User: An exposed loop methionine marks this site on the CARDB domain-containing protein from Archaeoglobus veneficus. What suits a minibinder here?

Target: MENLQLIAESIRFSNPVPSPGEKVRIEAKISNADEEPCSFVAVFYWAPEIIMSPQQAAMYATPEYEIHRQDVELRGRESISISFEWEAKEGFKCVFFYAK

Starting binder: RKKRYEKLAERIVDKVFKEIEKSKLYKKYKKFLKRLKKALIDMLKHNMSFSRQNIRRMFIEEFGGDVPEEEVDDIGDILEDGIDEYVEELLNN

Predicted complex (target, then binder):
Amino acid sequence: MENLQLIAESIRFSNPVPSPGEKVRIEAKISNADEEPCSFVAVFYWAPEIIMSPQQAAMYATPEYEIHRQDVELRGRESISISFEWEAKEGFKCVFFYAK
Amino acid sequence: RKKRYEKLAERIVDKVFKEIEKSKLYKKYKKFLKRLKKALIDMLKHNMSFSRQNIRRMFIEEFGGDVPEEEVDDIGDILEDGIDEYVEELLNN
């Protein structure tokens, strides 16, 4: 039974309204709410529309929209912060997270 | 275990939006805020959340440039505090 609870509390931008091509620093906090340790690949995506449902997120969780990926190991009840730079794409409206 | 997280998400989001409902901002943005409430519950139940960036862009998409940044930030502050509370309860219980 794999009922891990992973939460990306916030994804923050160094500049919340970047121009196309502008480098921004993105920071996110990921928390494992389960007692058991977990391993996953944290993958961040951009989207040309606001994501308001998991089904919408699935439409853009593809290599075309991938920004950053990172292997993560978390102990139970542990949190980490992930930080990376991204060249803002023209037409982006949000960045979101998937654990794979 | 999963139903416990779902009930917590519903409880916290209800608490957050009761606070928003006390404000003048609720009357001004009522239809949008009701949609946001439902979306936030659904997102939290699937281990996702809204960033302050997403909230700002949702307002811009829905209302254009006529939304005062202070009002967006006020709503964003309330939502972020609630999401932090949700995560804290998960991590400590």

Reply: Every structure and effect on binding here comes from computation, not experiment. Each step is compared with the parent sequence, the best binder so far.

User: Binder D77 has no steady contact, and E80 grazes target R12. Is D77N/E80Y enhancing, neutral or detrimental?

Reply: Strongly enhancing, by prediction, and it becomes the parent sequence. Y80 rests on target S10 and the binder shifts, bringing its L8 and I12 against target Q5 and I7. Tyrosine may cover this strand better, though neither substitution is isolated.

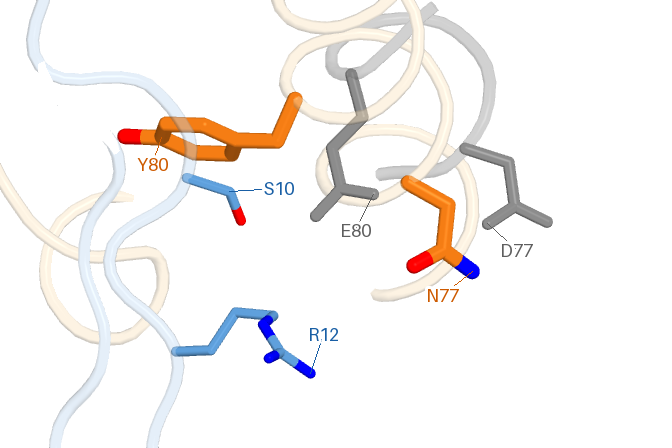
D77N/E80Y near target S10 and R12, with old side chains gray, new ones orange and target residues blue. Only one of the repeated predictions is pictured each time, with dashes for its possible hydrogen bonds; the text follows the consensus of the predictions, so the two can differ.

User: Binder E6 brushes target Q5, and E61 meets target I50. Would E6R/E61W bind any differently?

Reply: Essentially no differently, as modelled, so the parent stays. R6 finds no steady partner, and W61 covers target I50 and M52 without evident benefit.

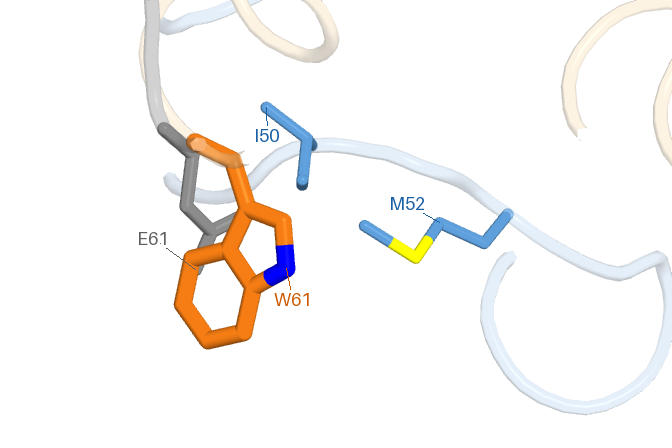
E61W beside target I50 and M52.

User: Binder M43 contacts target I51, S53, P54 and A57, and L91 contacts target S31 and R77. Should M43R/L91F worry me?

Reply: Yes, predicted binding worsens sharply, with no reliable placement. Burying a charge in a largely nonpolar patch or crowding the binder's end could be responsible.

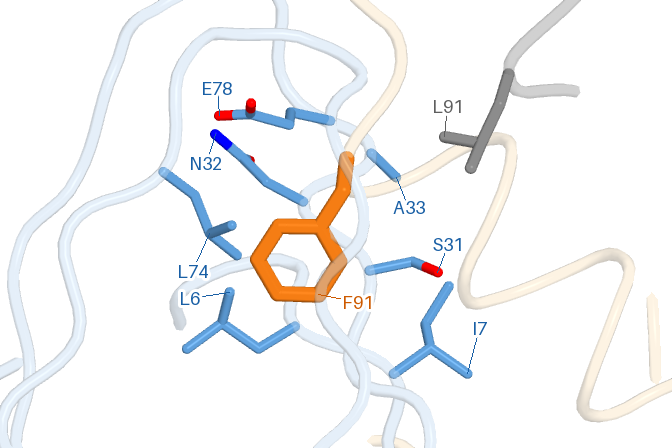
L91F overlaid on the parent pose, near target I7, S31 and A33.

User: Binder Y5 hydrogen-bonds to target Q5 and D34, while M48 lies against target P54, A57 and Y98. Classify the Y5L/M48L variant.

Reply: Strongly affinity-reducing, by prediction. L5 keeps only packing against target Q5, and L48 loses target A57. Branched leucine may lack methionine's reach, though either substitution could contribute.

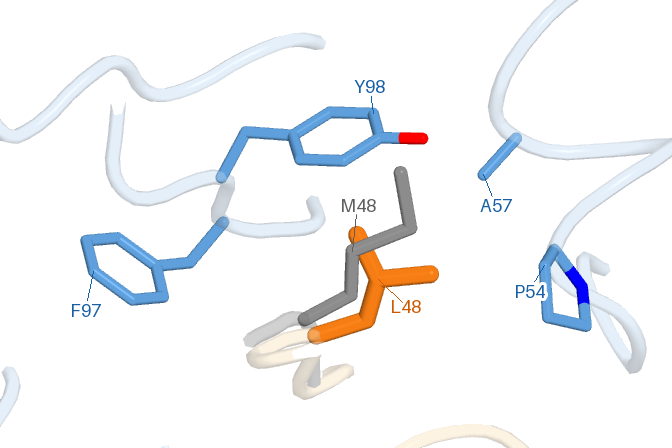
M48L among target P54, A57, F97 and Y98.

User: Binder F50 skims target I11, I51, V95 and F96, and E61 touches target I50. Is F50Y/E61H worth it?

Reply: Probably not; binding is predicted to fall. Y50 meets target I51 and H61 retains target I50. The added hydroxyl may suit these nonpolar surroundings poorly.

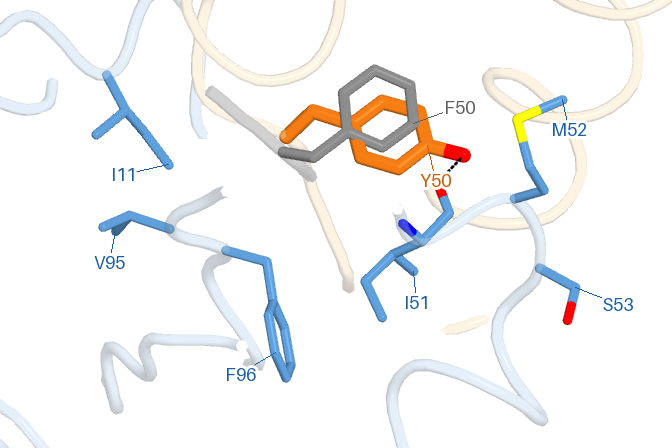
F50Y near target I11, I51, V95 and F96.

User: Binder K45 has no steady partner, and V87 sits on target I7 and E9. How would you classify K45Y/V87Y?

Reply: Highly detrimental in the prediction, with no dependable pose. Tyrosine may be too bulky where valine fits against the strand, but K45Y could also matter.

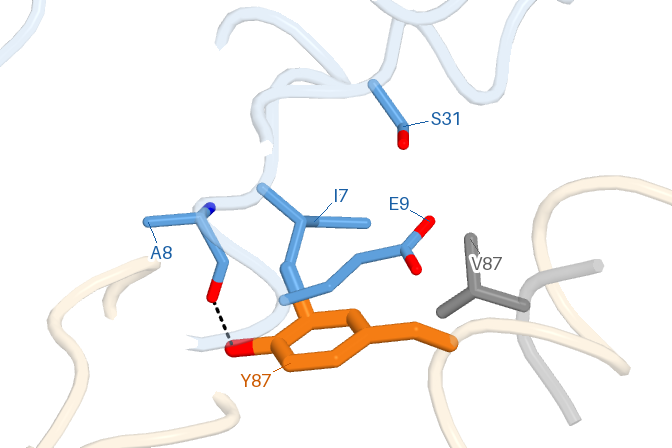
V87Y near target I7, E9 and S31.

User: Binder Y5 bonds to target Q5 and D34; S51 touches target I11 and hydrogen-bonds to the target's V95 backbone. Would Y5L/S51F change binding?

Reply: Yes, it is expected to be much weaker, and the placement is uncertain. Phenylalanine removes serine's hydroxyl and plausibly crowds the paired backbones, though Y5L confounds this.

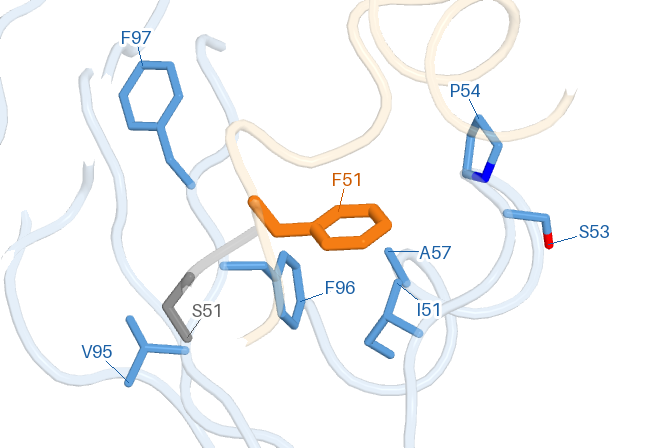
S51F overlaid on the parent pose, near target V95, F96 and F97.

User: Binder E6 grazes target Q5, and L8 leans on it. Might E6L/L8F wreck binding?

Reply: No, predicted binding holds about level, and the parent stays. L6 still grazes target Q5, while F8 reaches target A33. Binder I12 loses target I7, perhaps offsetting that gain.

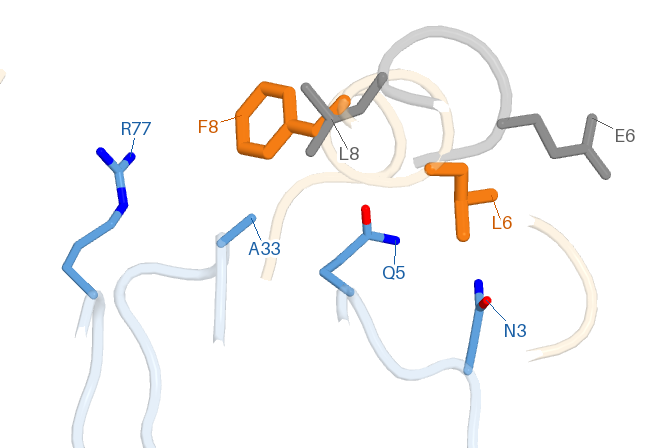
E6L/L8F near target Q5 and A33.

User: Binder R52 lacks steady contacts, and M58 lies on target I50 and M52. Where does R52K/M58Y fall?

Reply: Affinity-reducing, as computed. K52 and Y58 gain hydrogen bonds to the backbones of target I11 and I51. However, K52 sits near the positive target R12, and binder S51 loses a bond to target V95, which may outweigh them.

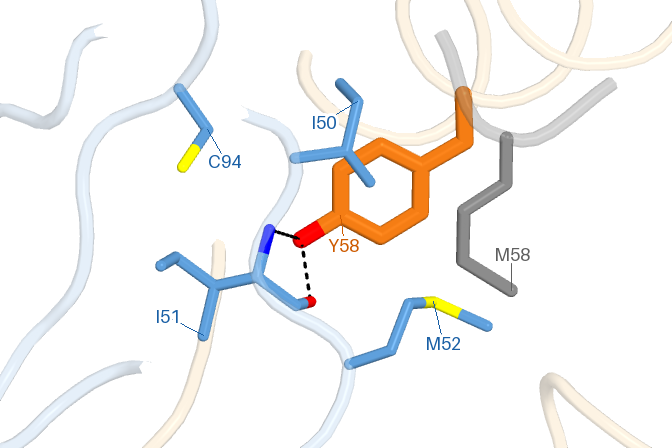
M58Y beside target I50, I51 and M52.

User: Binder Y5 engages target Q5 and D34, R52 has no steady partner, N54 contacts target I51 and C94, and D84 lies near target E9. Is Y5R/R52E/N54A/D84R worthwhile?

Reply: Probably, yes. A gain is predicted, making this the parent sequence. E52 forms a salt bridge with target R12 and a backbone bond with target I11. R5 meets target L4, A54 keeps target C94, and R84 brushes target E9. Better charge matching is a plausible reason, but the four share the credit.

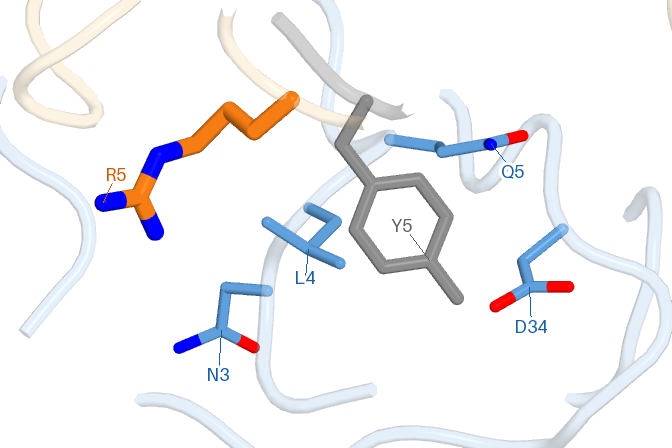
Y5R near target L4, Q5 and D34.

User: Binder A39 touches target M52, and G76 has no steady contact. Is A39S/G76V enhancing, neutral or detrimental?

Reply: Very detrimental to predicted affinity. The binder shifts, with S39 only grazing target M52 and V76 grazing target R12. Added bulk at a helical glycine might disturb the fit.

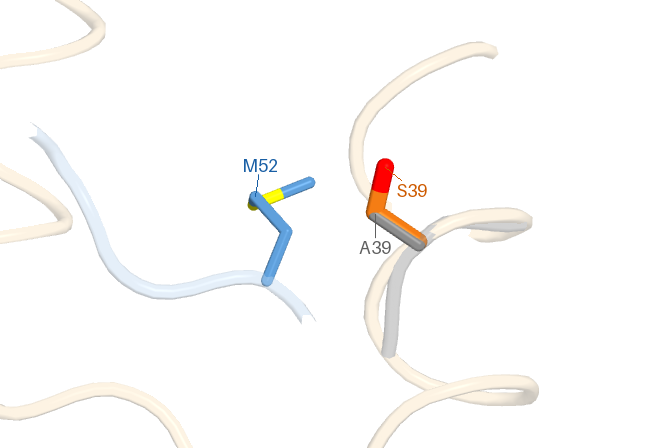
A39S beside target M52, with the parent overlaid on the new pose.

User: Binder R1 skims target L4. Q53 contacts target F13, P16 and F92 and bonds to the backbones of target K93 and V95. Would R1K/Q53T bind differently?

Reply: Yes, far more weakly in the model. K1 brushes target E2 and N3. T53 keeps target F13 and P16 but loses the rest, suggesting threonine is too short.

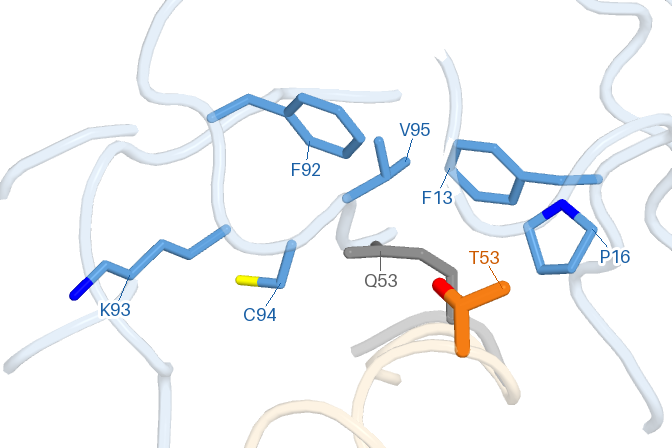
Q53T among target F13, P16, F92, K93 and V95.

User: Binder N47 pairs backbones with target A99, and M48 covers target P54, A57 and Y98. Should I worry about N47G/M48L?

Reply: Yes, predicted binding drops steeply. G47 loses that pairing, and L48 holds only target P54. Glycine may loosen the loop while leucine fills the neighboring patch less well.

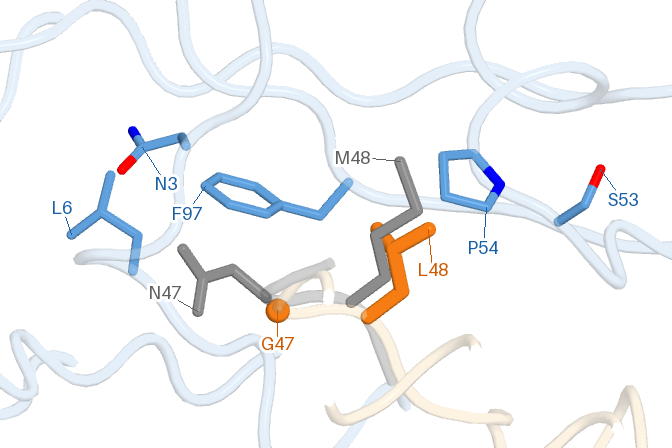
N47G/M48L near target L6, P54 and F97, with the parent overlaid on the new pose.

User: Binder A39 and F50 touch target M52 and I51, respectively. D81 has no steady partner, and I83 skims target I7, A8 and E9. Classify A39K/F50Y/D81S/I83V.

Reply: Strongly affinity-reducing, by prediction. The pose moves: K39 keeps target M52, Y50 and V83 make only glancing contacts, and S81 makes no steady ones. Tyrosine again may fit poorly, but four substitutions obscure the cause.

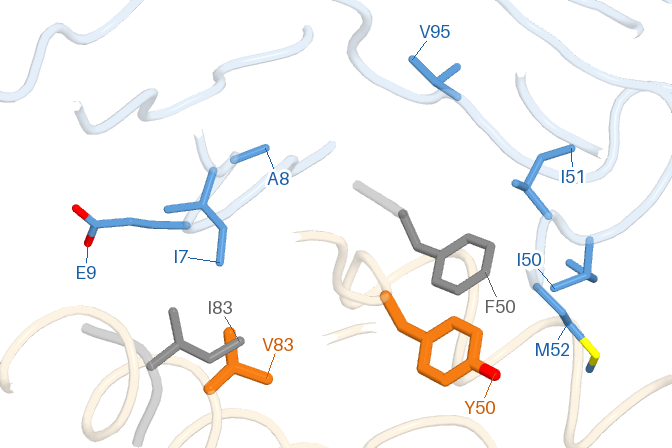
F50Y and I83V near target I51, M52 and E9.

User: Binder R57 contacts target I50, K93 and the F92 backbone; V87 sits on target I7 and E9. Is R57N/V87T worth trying?

Reply: Probably, yes. Predicted binding improves, and this becomes the parent sequence. N57 bonds to the target's K93 backbone, and T87 keeps valine's contacts. Removing a positive charge beside that lysine may help, as may a polar group beside target E9.

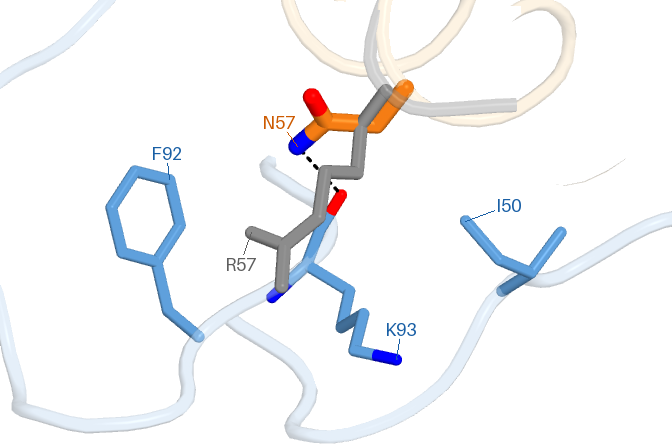
R57N near target I50, F92 and K93.

User: Binder F50 rests on target I51, and I83 brushes target I7, A8 and E9. How do you classify F50L/I83V?

Reply: Detrimental, as modelled. L50 retains target I51 and V83 meets target E9, but binder T87 loses target I7. The smaller side chains may support the interface less well.

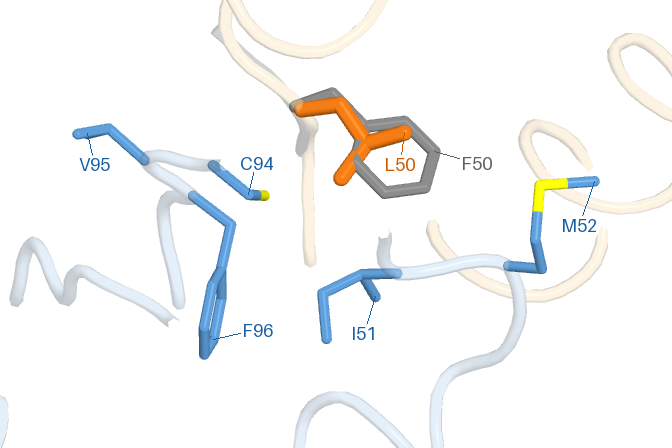
F50L near target I51, V95 and F96.

User: Binder R5 now forms a salt bridge with target D34, and N47 engages target M1, L4 and A99. Would R5F/N47G alter binding?

Reply: Yes, a large weakening is predicted. F5 spreads across target Q5, L6, I7 and A33, but G47 again loses the backbone pairing with target A99, a likely cost.

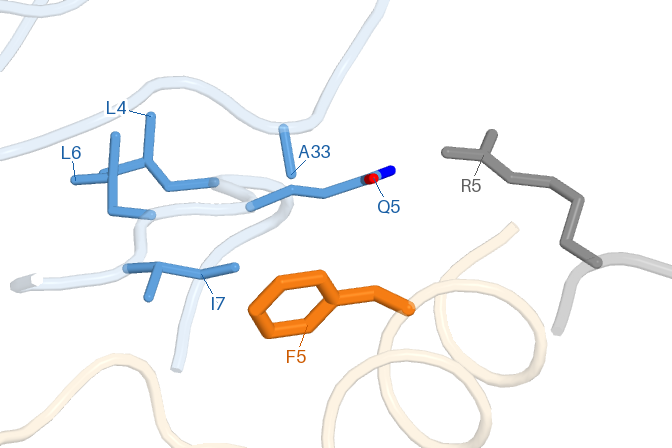
R5F near target Q5, L6, I7 and A33, with the parent overlaid on the new pose.

User: With binder R5 paired to target D34 and A39 against target M52, is R5F/A39S risky?

Reply: No, predicted binding is about unchanged, and the parent stays. F5 touches target Q5, and S39 bonds to the target's M52 backbone. This tolerance points toward N47G and G76V in the earlier losses, without proving it.

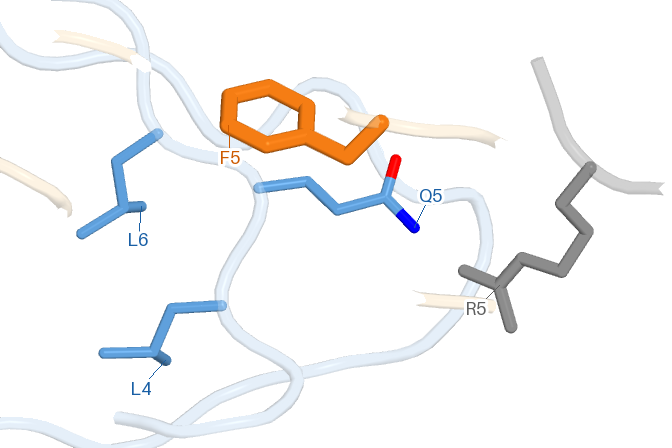
R5F beside target L4, Q5 and L6.

User: Which design comes out best?

Reply: The one carrying Y5R/R52E/N54A/R57N/D77N/E80Y/D84R/V87T, predicted to bind far better than the start, with a confidently modelled interface.

Final binder: RKKRREKLAERIVDKVFKEIEKSKLYKKYKKFLKRLKKALIDMLKHNMSFSEQAIRNMFIEEFGGDVPEEEVDDIGNILYDGIREYTEELLNN

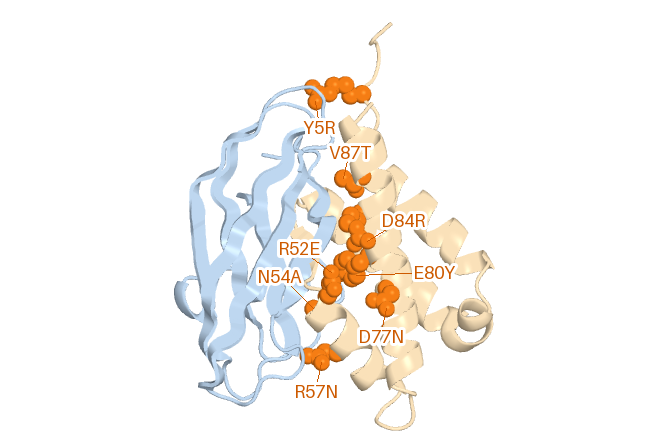
The final complex, with the target pale blue, the binder pale orange and substituted side chains as orange spheres.

User: What does this target want from a binder?

Reply: The predictions favor backbone pairing from binder N47, S49 and S51 to target A99, F97 and V95. Around it, they favor flexible nonpolar M43 and M48 against target P54 and A57, and F50 against target I51. On the polar side, they favor acidic E52 beside target R12, a long Q53 reaching target F92, neutral N57 near target K93, and compact T87 over target I7 and E9.

They disfavor binders with arginine at 43, glycine at 47, leucine at 48, tyrosine or leucine at 50, threonine at 53, or aromatic bulk at 51 or 87. Because the substitutions come in groups, each of these preferences remains an inference.